Designing a nanobody against a Rikenella lipocalin

Tryptophan is the most distinctive residue of this site, where its broad rings lie among tyrosines, aliphatic side chains and many acidic groups, mostly on strands. The target is a lipocalin family protein from an uncultured Rikenella species, possibly just one domain of it, and the binder is a nanobody. Every structure and outcome here is computed, and none comes from a laboratory measurement.

Target sequence: MKKLVYAMLALSLVAFVGCKKDKDKQKEVTVDNLVGTWEVYKSYYADEDGSEWDDEWGAAAGYQSFLIIKANGTGVMEDIDEGYKSTTSFTYKIEPGYVTITDSYGDTERWTVKSLTDKGLVLESVYGNETLAIYYKRIK

Starting nanobody: QVQLVESGGGLVQPGGRLRLSCAASGFFLSVNLVQWYRQSPGTERELVAAIRMSNGKTDYGDSVKGRFTISRDNAKTTVYLEMNSLKPEDTATYYCSALLGVLDYWGRGTQVTVSS

Backbone model:
């Protein structure tokens, strides 16, 4: 099967604030290490044919998304689009290296924790033949 | 790059009908939830309708229940809002949103104007 490759000079601004270079050591995937408020600064998408792209997130991009993880096994996804806020509740369950998130409609999604430090979180999921990676910075 | 594109808005008389479309270029199989919101100037965005992509279950705001229908095509690449019995108070910018995993994506909206 011929790969469809986009030679994207993707305007993945190396988001200066999104490239924090803490010498953070990887943390065990536990409730205590995950609790907090995480803001998306980048997402990355790839399909099986090698097409891929990056999205920039944040106030300067006009799109903010937050993952708020609470100690009681619940959380909130909050997004802000051009000043308008919406929230969605979820529950979560932790396994070694994974977080499983169940939305308010009962749909579950298992996320690989690719990286977890004091200040950074990278979640990755496979959707059929597609991969989504979400890059968070801790804000609280 | 993931993009949501709304279309089908326009000017219509009271009692008329419109069909809005939301297409997810580059969005495929794993969208959990698609929603329609609307906003009039000076108001907050109001949830209009929602569809769960895994099983097609729908939900509606009270002000549109019985008049609007959300649906999807068989390929799950387009979501529709069928709007019937339109009233002047339905005048708004209509936005679709899509939940991919834990990321919410928004379209830029399409204008619906119901004018007598």
């Amino acid at each position: 099967m011929k790969k469809l490759v986009y030679a994207m000079l993707a305007l993945s601004l190396v988001a200066f604030v999104g490239c924090k270079k803490d010498k953070d050591k990887q943390k065990e995937v536990t409730v205590d290490n995950l609790v907090g408020t995480w803001e998306v600064y980048k997402s990355y998408y790839a399909d099986e044919d090698g097409s891929e792209w990056d999205d920039e997130w944040g106030a300067a991009a006009g799109y903010q998304s937050f993952l708020i993880i609470k100690a009681n096994g619940t959380g909130v996804m909050e997004d802000i689009d051009e000043g308008y806020k919406s929230t969605t509740s979820f529950t979560y369950k932790i396994e070694p290296g994974y977080v499983t998130i169940t939305d308010s409609y009962g749909d579950t999604e298992r996320w690989t924790v690719k990286s977890l430090t004091d200040k950074g979180l990278v979640l990755e999921s496979v959707y059929g033949n597609e991969t989504l990676a979400i890059y968070y910075k801790r804000i609280k | 790059q993931v993009q949501l594109v709304e279309s089908g808005g326009g000017l219509v008389q009271p009692g008329g009908r419109l069909r809005l479309s939301c297409a997810a270029s580059g969005f495929f199989l794993s969208v959990n939830l698609v929603q329609w919101y609307r906003q009039s100037p000076g108001t907050e965005r109001e949830l209009v309708a929602a569809i769960r992509m895994s099983n097609g279950k729908t939900d509606y705001g009270d002000s549109v229940k019985g008049r609007f229908t959300i649906s999807r095509d068989n390929a799950k690449t387009t979501v529709y809002l069928e709007m019937n019995s339109l009233k002047p108070e339905d005048t708004a910018t209509y936005y679709c949103s899509a939940l991919l995993g834990v990321l919410d994506y928004w379209g830029r909206g399409t204008q619906v104007t119901v004018s007598s």

Residues are numbered sequentially along each chain, with no antibody numbering scheme. Each round makes substitutions in the binder and compares the result with the parent, the best design so far.

1. Problem: The starting design has no reliable pose, so its CDR3 residues L103 and Y105 have no known partners. What does L103Y + Y105N do? Solution: The pair is expected to hurt, and the parent stays. The variant also lacks a dependable pose, so no contacts explain the result.

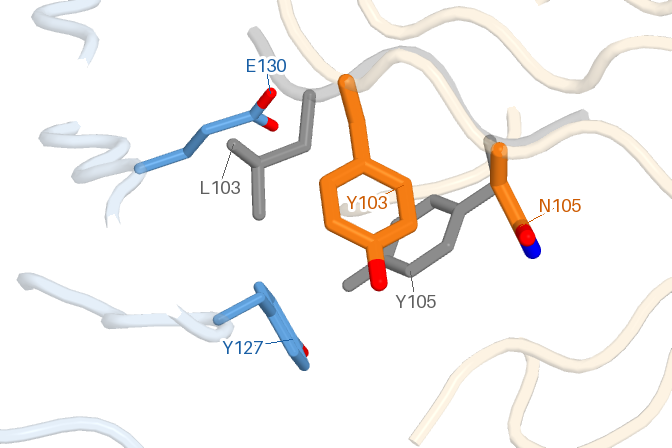
L103Y + Y105N near target Y127 and E130, with the old binder laid onto the new pose; in close-ups, old side chains are gray, new ones orange and target residues blue. In every panel, a dashed line is a polar contact in that particular model; some don't hold up in repeat predictions, and the text doesn't count them.

2. Problem: Binder L33 in CDR1 and Y105 likewise have no defined contacts. How does L33D + Y105Q fare? Solution: It comes out behind in the prediction and is dropped. Adding a carboxylate may suit an acidic target poorly, but the pose remains too uncertain to support that idea.

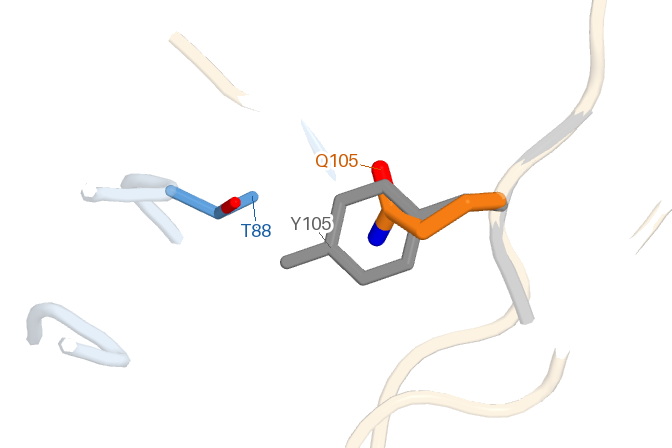
Y105Q near target T88, with the old binder laid onto the new pose.

3. Problem: F28R + D104R places an arginine in both CDR1 and CDR3, at positions with no established partners. What follows? Solution: The variant is predicted to bind far more tightly and becomes the parent. A pose emerges in which binder R28 grazes target Y45, D47 and E130, while binder R104 lightly touches target W57, D79, S86 and T88. Losing a negative charge and gaining two positive ones plausibly suits this acidic surface, though neither substitution is tested alone.

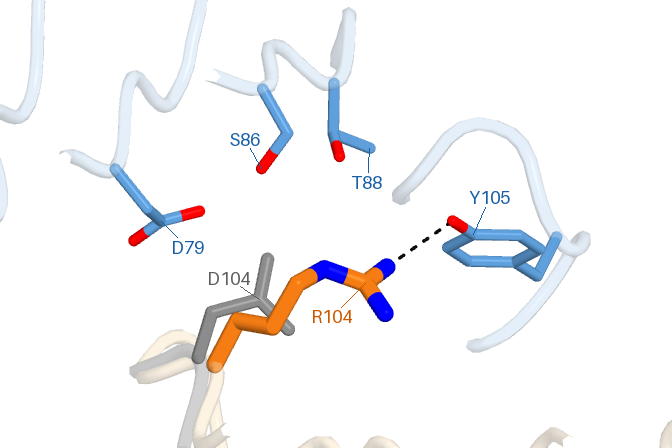
D104R with target D79, S86, T88 and Y105.

4. Problem: Binder L33 rests against target Y105, a loop residue. What is the effect of L33Q? Solution: The substitution is predicted to be harmless but no improvement, so the parent stands. Q33 forms a hydrogen bond to target D107 in place of the tyrosine packing, and the two interactions appear to be worth about the same.

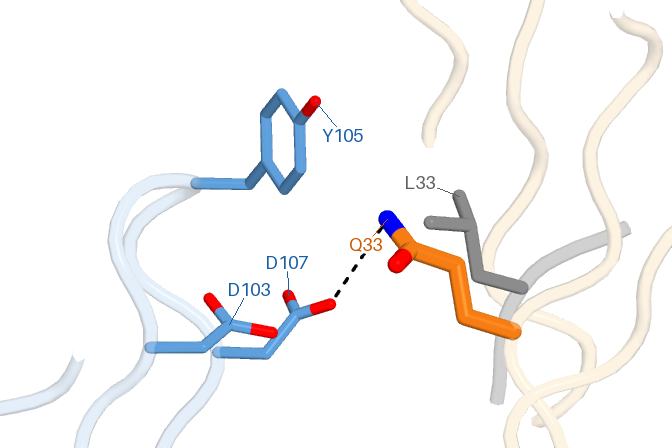
L33Q with target D103, Y105 and D107.

5. Problem: Binder V31 in CDR1 makes no consistent contact with the target. How does V31F compare? Solution: It is expected to help and is carried forward. F31 makes no consistent contact either, but binder S30 gains a backbone hydrogen bond to target Y45 and a hydrogen bond to target E130, and binder L100 now packs against Y45. The ring may act indirectly, shaping the loops so that other residues meet the target.

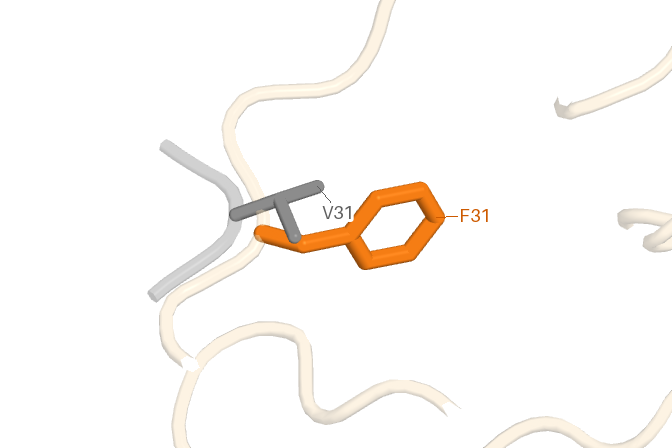
V31F, with no target residue near enough to be drawn.

6. Problem: Binder R28 forms a salt bridge with target E48. In CDR2, R52 forms one with target D107 and hydrogen bonds to the backbone of target Y105. What does R28T + R52T do? Solution: The prediction is essentially unchanged, and the parent is kept. T28 only brushes target Y45 and D47, and T52 only brushes target Y105. Both salt bridges seem dispensable, perhaps because water competes well for these loop carboxylates.

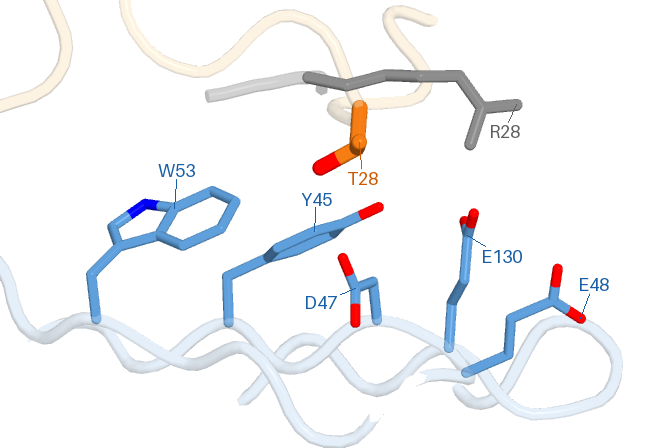
R28T with target Y45, D47, E48, W53 and E130.

7. Problem: R28T + R52S replaces the same arginines, the partners of target E48 and D107. Where does it land? Solution: It comes out level in the prediction and is not adopted. Binder S52 and S54 hydrogen bond to target D107, binder A50 meets target Y105, and T28 skims target Y45. Binder S30 loses its backbone bond to Y45, and binder Q35 its bond to target Y105. These gains and losses may roughly cancel.

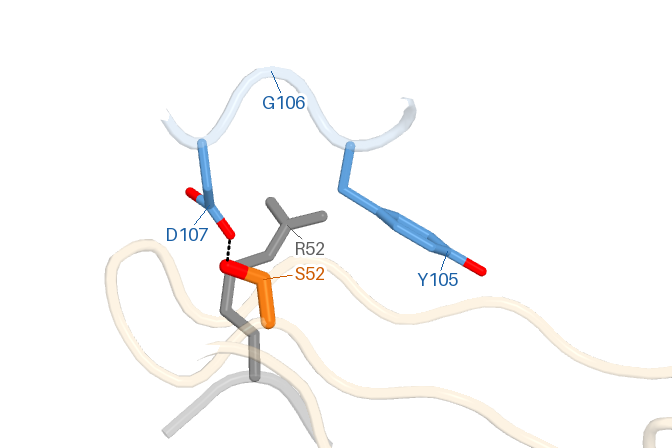
R52S with target Y105, G106 and D107.

8. Problem: Binder G26 in CDR1 has no lasting target contact, while L103 lies against target W57 and I134. What happens with G26W + L103W? Solution: The variant is predicted to bind far more weakly and is discarded. It no longer has a reliable pose. Tryptophan may be too bulky for the leucine's space, or losing glycine may distort CDR1; this round cannot separate the two.

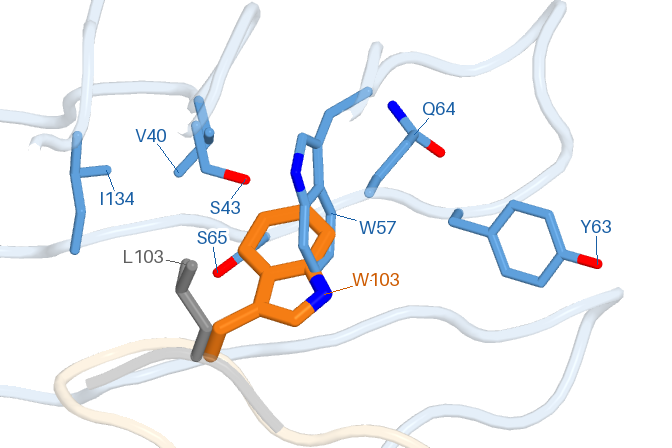
L103W with target V40, S43, W57, Y63, Q64, S65 and I134, the variant laid onto the parent's pose.

9. Problem: Binder S54 in CDR2 makes only glancing contact with target D107. What does S54E change? Solution: It is expected neither to help nor to hurt, leaving the parent in place. E54 has no regular target partner, so its charge can probably remain in solvent, clear of the aspartate.

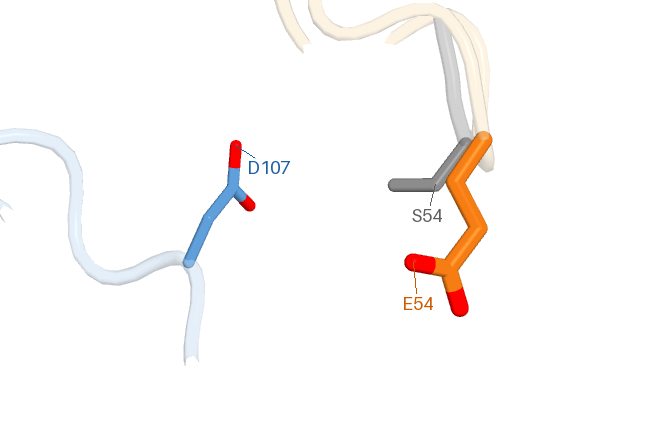
S54E with target D107.

10. Problem: Binder F27 in CDR1 packs against target K2 and W53, and R104 against target D79. How does F27E + R104N fare? Solution: It falls far behind in the prediction and is dropped. E27 still touches W53 but sits near the like charge of target D47, while N104 keeps contact with D79 and hydrogen bonds to it. Binder A50 gains contact with target Y105, but the backbone bonds from binder V2 to target D55 and from S30 to target Y45 disappear. Both substitutions make the binder more negative, a likely liability at these positions.

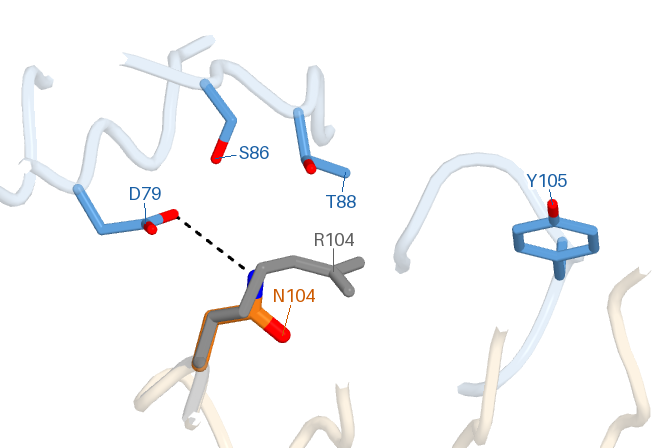
R104N with target D79, S86, T88 and Y105.

11. Problem: Binder S30 hydrogen bonds to target Y45 and E130, and V102 in CDR3 nestles against target M77, I101 and W111. What comes of S30I + V102E? Solution: The pair is predicted to be very harmful, so the parent remains. I30 loses steady contact with the target. E102 keeps the valine's neighbors and adds a hydrogen bond to W111, and binder R52 gains packing on target Y105. Burying a carboxylate among nonpolar groups probably costs more than one bond repays, though the lost serine bonds may also matter.

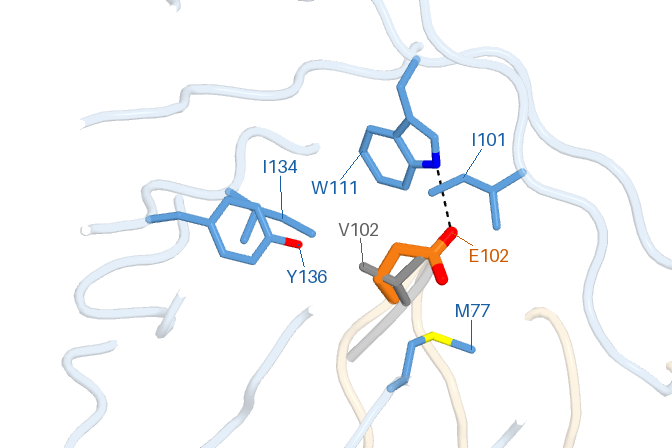
V102E with target M77, I101, W111, I134 and Y136.

12. Problem: F27Y adds a hydroxyl to the binder ring that touches target K2 and W53. What is the result? Solution: The prediction shows no real difference, and the parent is retained. Y27 keeps the contact with W53 but not K2, suggesting that the lysine contributes little.

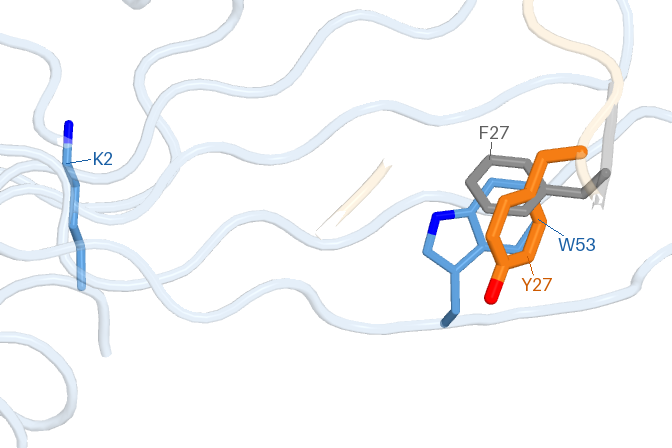
F27Y with target K2 and W53.

13. Problem: Binder L103 contacts target W57 and I134, and R104 contacts target D79. How does L103I + R104S compare? Solution: It is expected to hurt badly and is set aside. I103 keeps the same partners, S104 hydrogen bonds to D79, and binder framework residue R45 gains a salt bridge with target D81. However, binder Q1 leaves target Y63, and both L100 and the S30 backbone lose target Y45. The missing arginine is a suspect, though isoleucine's different branching could also shift the loop.

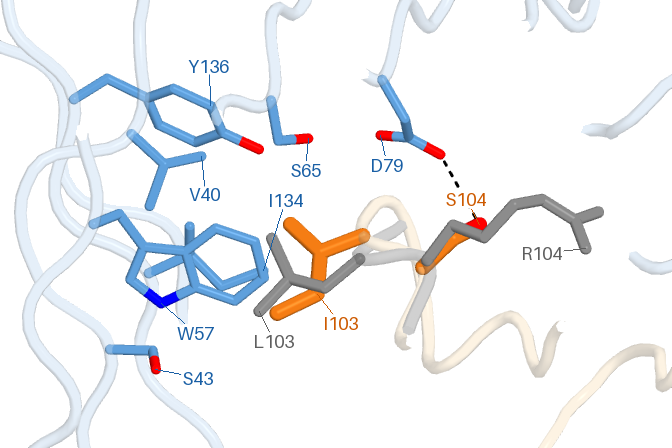
L103I + R104S with target V40, S43, W57, S65, D79, I134 and Y136.

14. Problem: Binder L33 leans on target Y105, and R104 on target D79. What does L33F + R104S do? Solution: Predicted binding is much weaker, and the parent stays. F33 still meets target Y105 and S104 bonds to D79, but binder S30 loses its bonds to target Y45 and E130. Every replacement of R104 so far accompanies a large setback, which suggests that a short neutral hydrogen bonder cannot stand in for the long, charged side chain. Each comes with a second substitution, so this remains an inference.

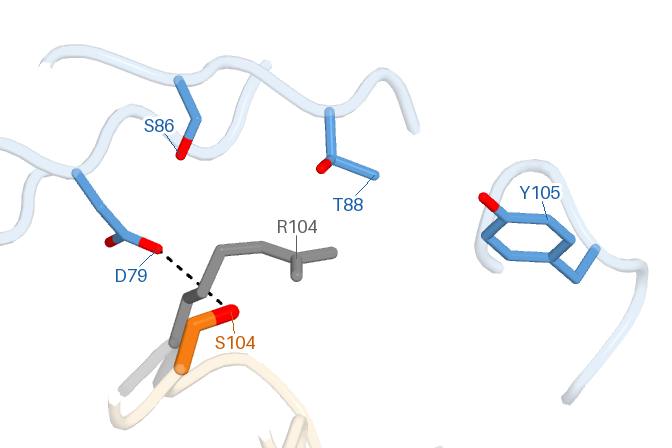
R104S with target D79, S86, T88 and Y105.

15. Problem: The binder's Y105 hydrogen bonds to target D55 and packs against target W57. What is the effect of Y105Q alone? Solution: It is predicted to be very harmful and is not kept. The pose shifts, leaving Q105 in faint contact with target T88, D103 and Y105. Binder V2 loses its backbone bond to D55, and binder L29 and the S30 backbone lose target Y45. The tyrosine probably anchors the pose by combining a flat ring with a well-placed hydroxyl, which glutamine cannot imitate.

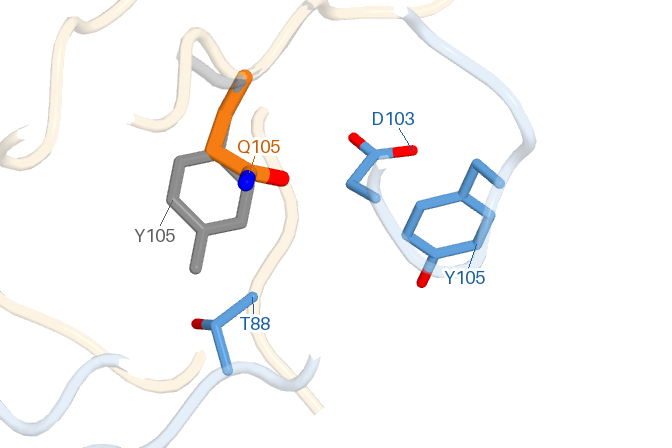
Y105Q with target T88, D103 and Y105, the old binder laid onto the new pose.

16. Problem: In CDR3, binder L99 scarcely reaches target D103, while V102 sits against target M77, I101 and W111. How does L99V + V102I fare? Solution: It ties with the parent in the prediction and is not carried forward. V99 has no persistent contact, and I102 reaches target I134 as well as the valine's partners. The pocket seems to accept a larger nonpolar group, with any benefit either small or offset at position 99.

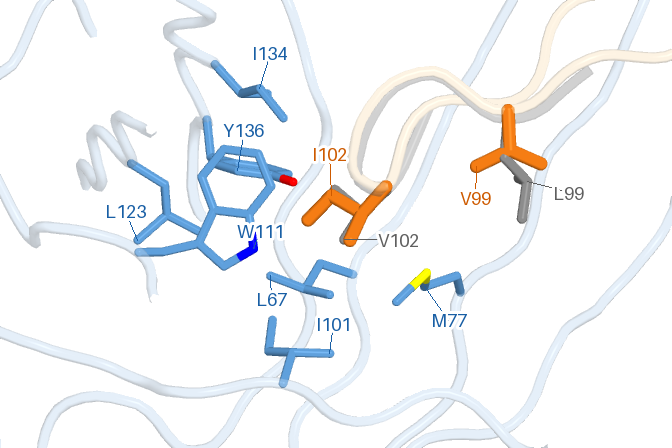
L99V + V102I with target L67, M77, I101, W111, L123, I134 and Y136.

17. Problem: Binder F27 touches target K2 and W53, and V102 touches target M77, I101 and W111. What happens with F27H + V102L? Solution: The variant comes out ahead in the prediction and becomes the parent. H27 holds on to W53, L102 adds target L67 and I134 to the valine's contacts, and binder R52 gains packing on target Y105. Leucine branches farther from the backbone than valine or isoleucine and may fill the pocket better, although the histidine could share the credit.

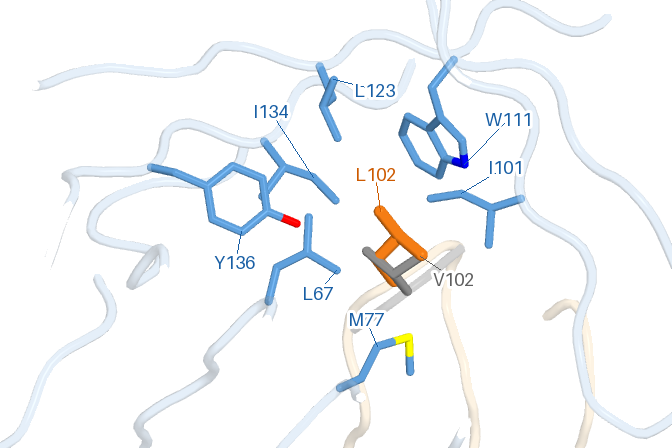
V102L with target L67, M77, I101, W111, L123, I134 and Y136.

The best design overall comes from round 17 and carries F27H + F28R + V31F + V102L + D104R. It has a confidently modelled interface and is predicted to bind far more tightly than the start.

Final nanobody: QVQLVESGGGLVQPGGRLRLSCAASGHRLSFNLVQWYRQSPGTERELVAAIRMSNGKTDYGDSVKGRFTISRDNAKTTVYLEMNSLKPEDTATYYCSALLGLLRYWGRGTQVTVSS

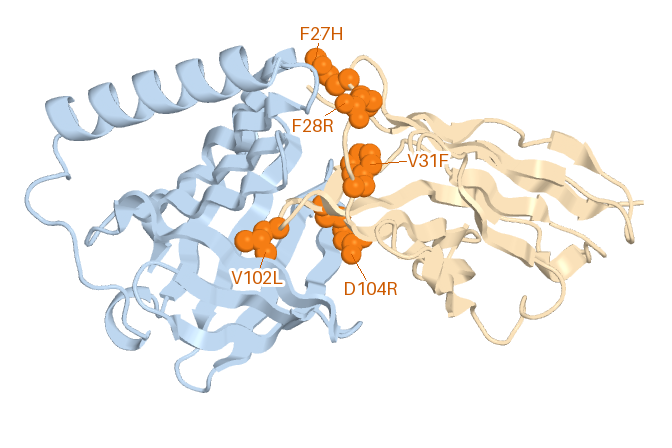
The final complex, with the target pale blue, the binder pale orange and side chains that differ from the start as orange spheres.

The predictions favor an interface carried by CDR3. The clearest preference is for tyrosine at binder position 105, against target W57 and D55. Position 104 appears to want arginine, which in the final model forms a salt bridge with target D79 and a hydrogen bond to T88. Leucine suits position 102, in the pocket of target L67, M77, I101, W111 and I134, and position 103, against target V40, W57 and I134. Binder L100 adds packing on target Y45 and L132.

Around this core, the predictions favor a ring at binder position 27 against target W53, serine at 30 for target Y45 and E130, and phenylalanine at 31 as indirect support. Binder framework residues R45, W106 and R108 meet the patch of target D79, D81, E82 and Y84, though no round varies them. Binder positions 28, 33, 52 and 54 tolerate some polar replacements.

The predictions disfavor replacing binder Y105 with glutamine. With less certainty, because the substitutions come in pairs, they also argue against short neutral residues at 104, glutamate at 27 or 102, isoleucine at 30 or 103, and tryptophan at 26 or 103.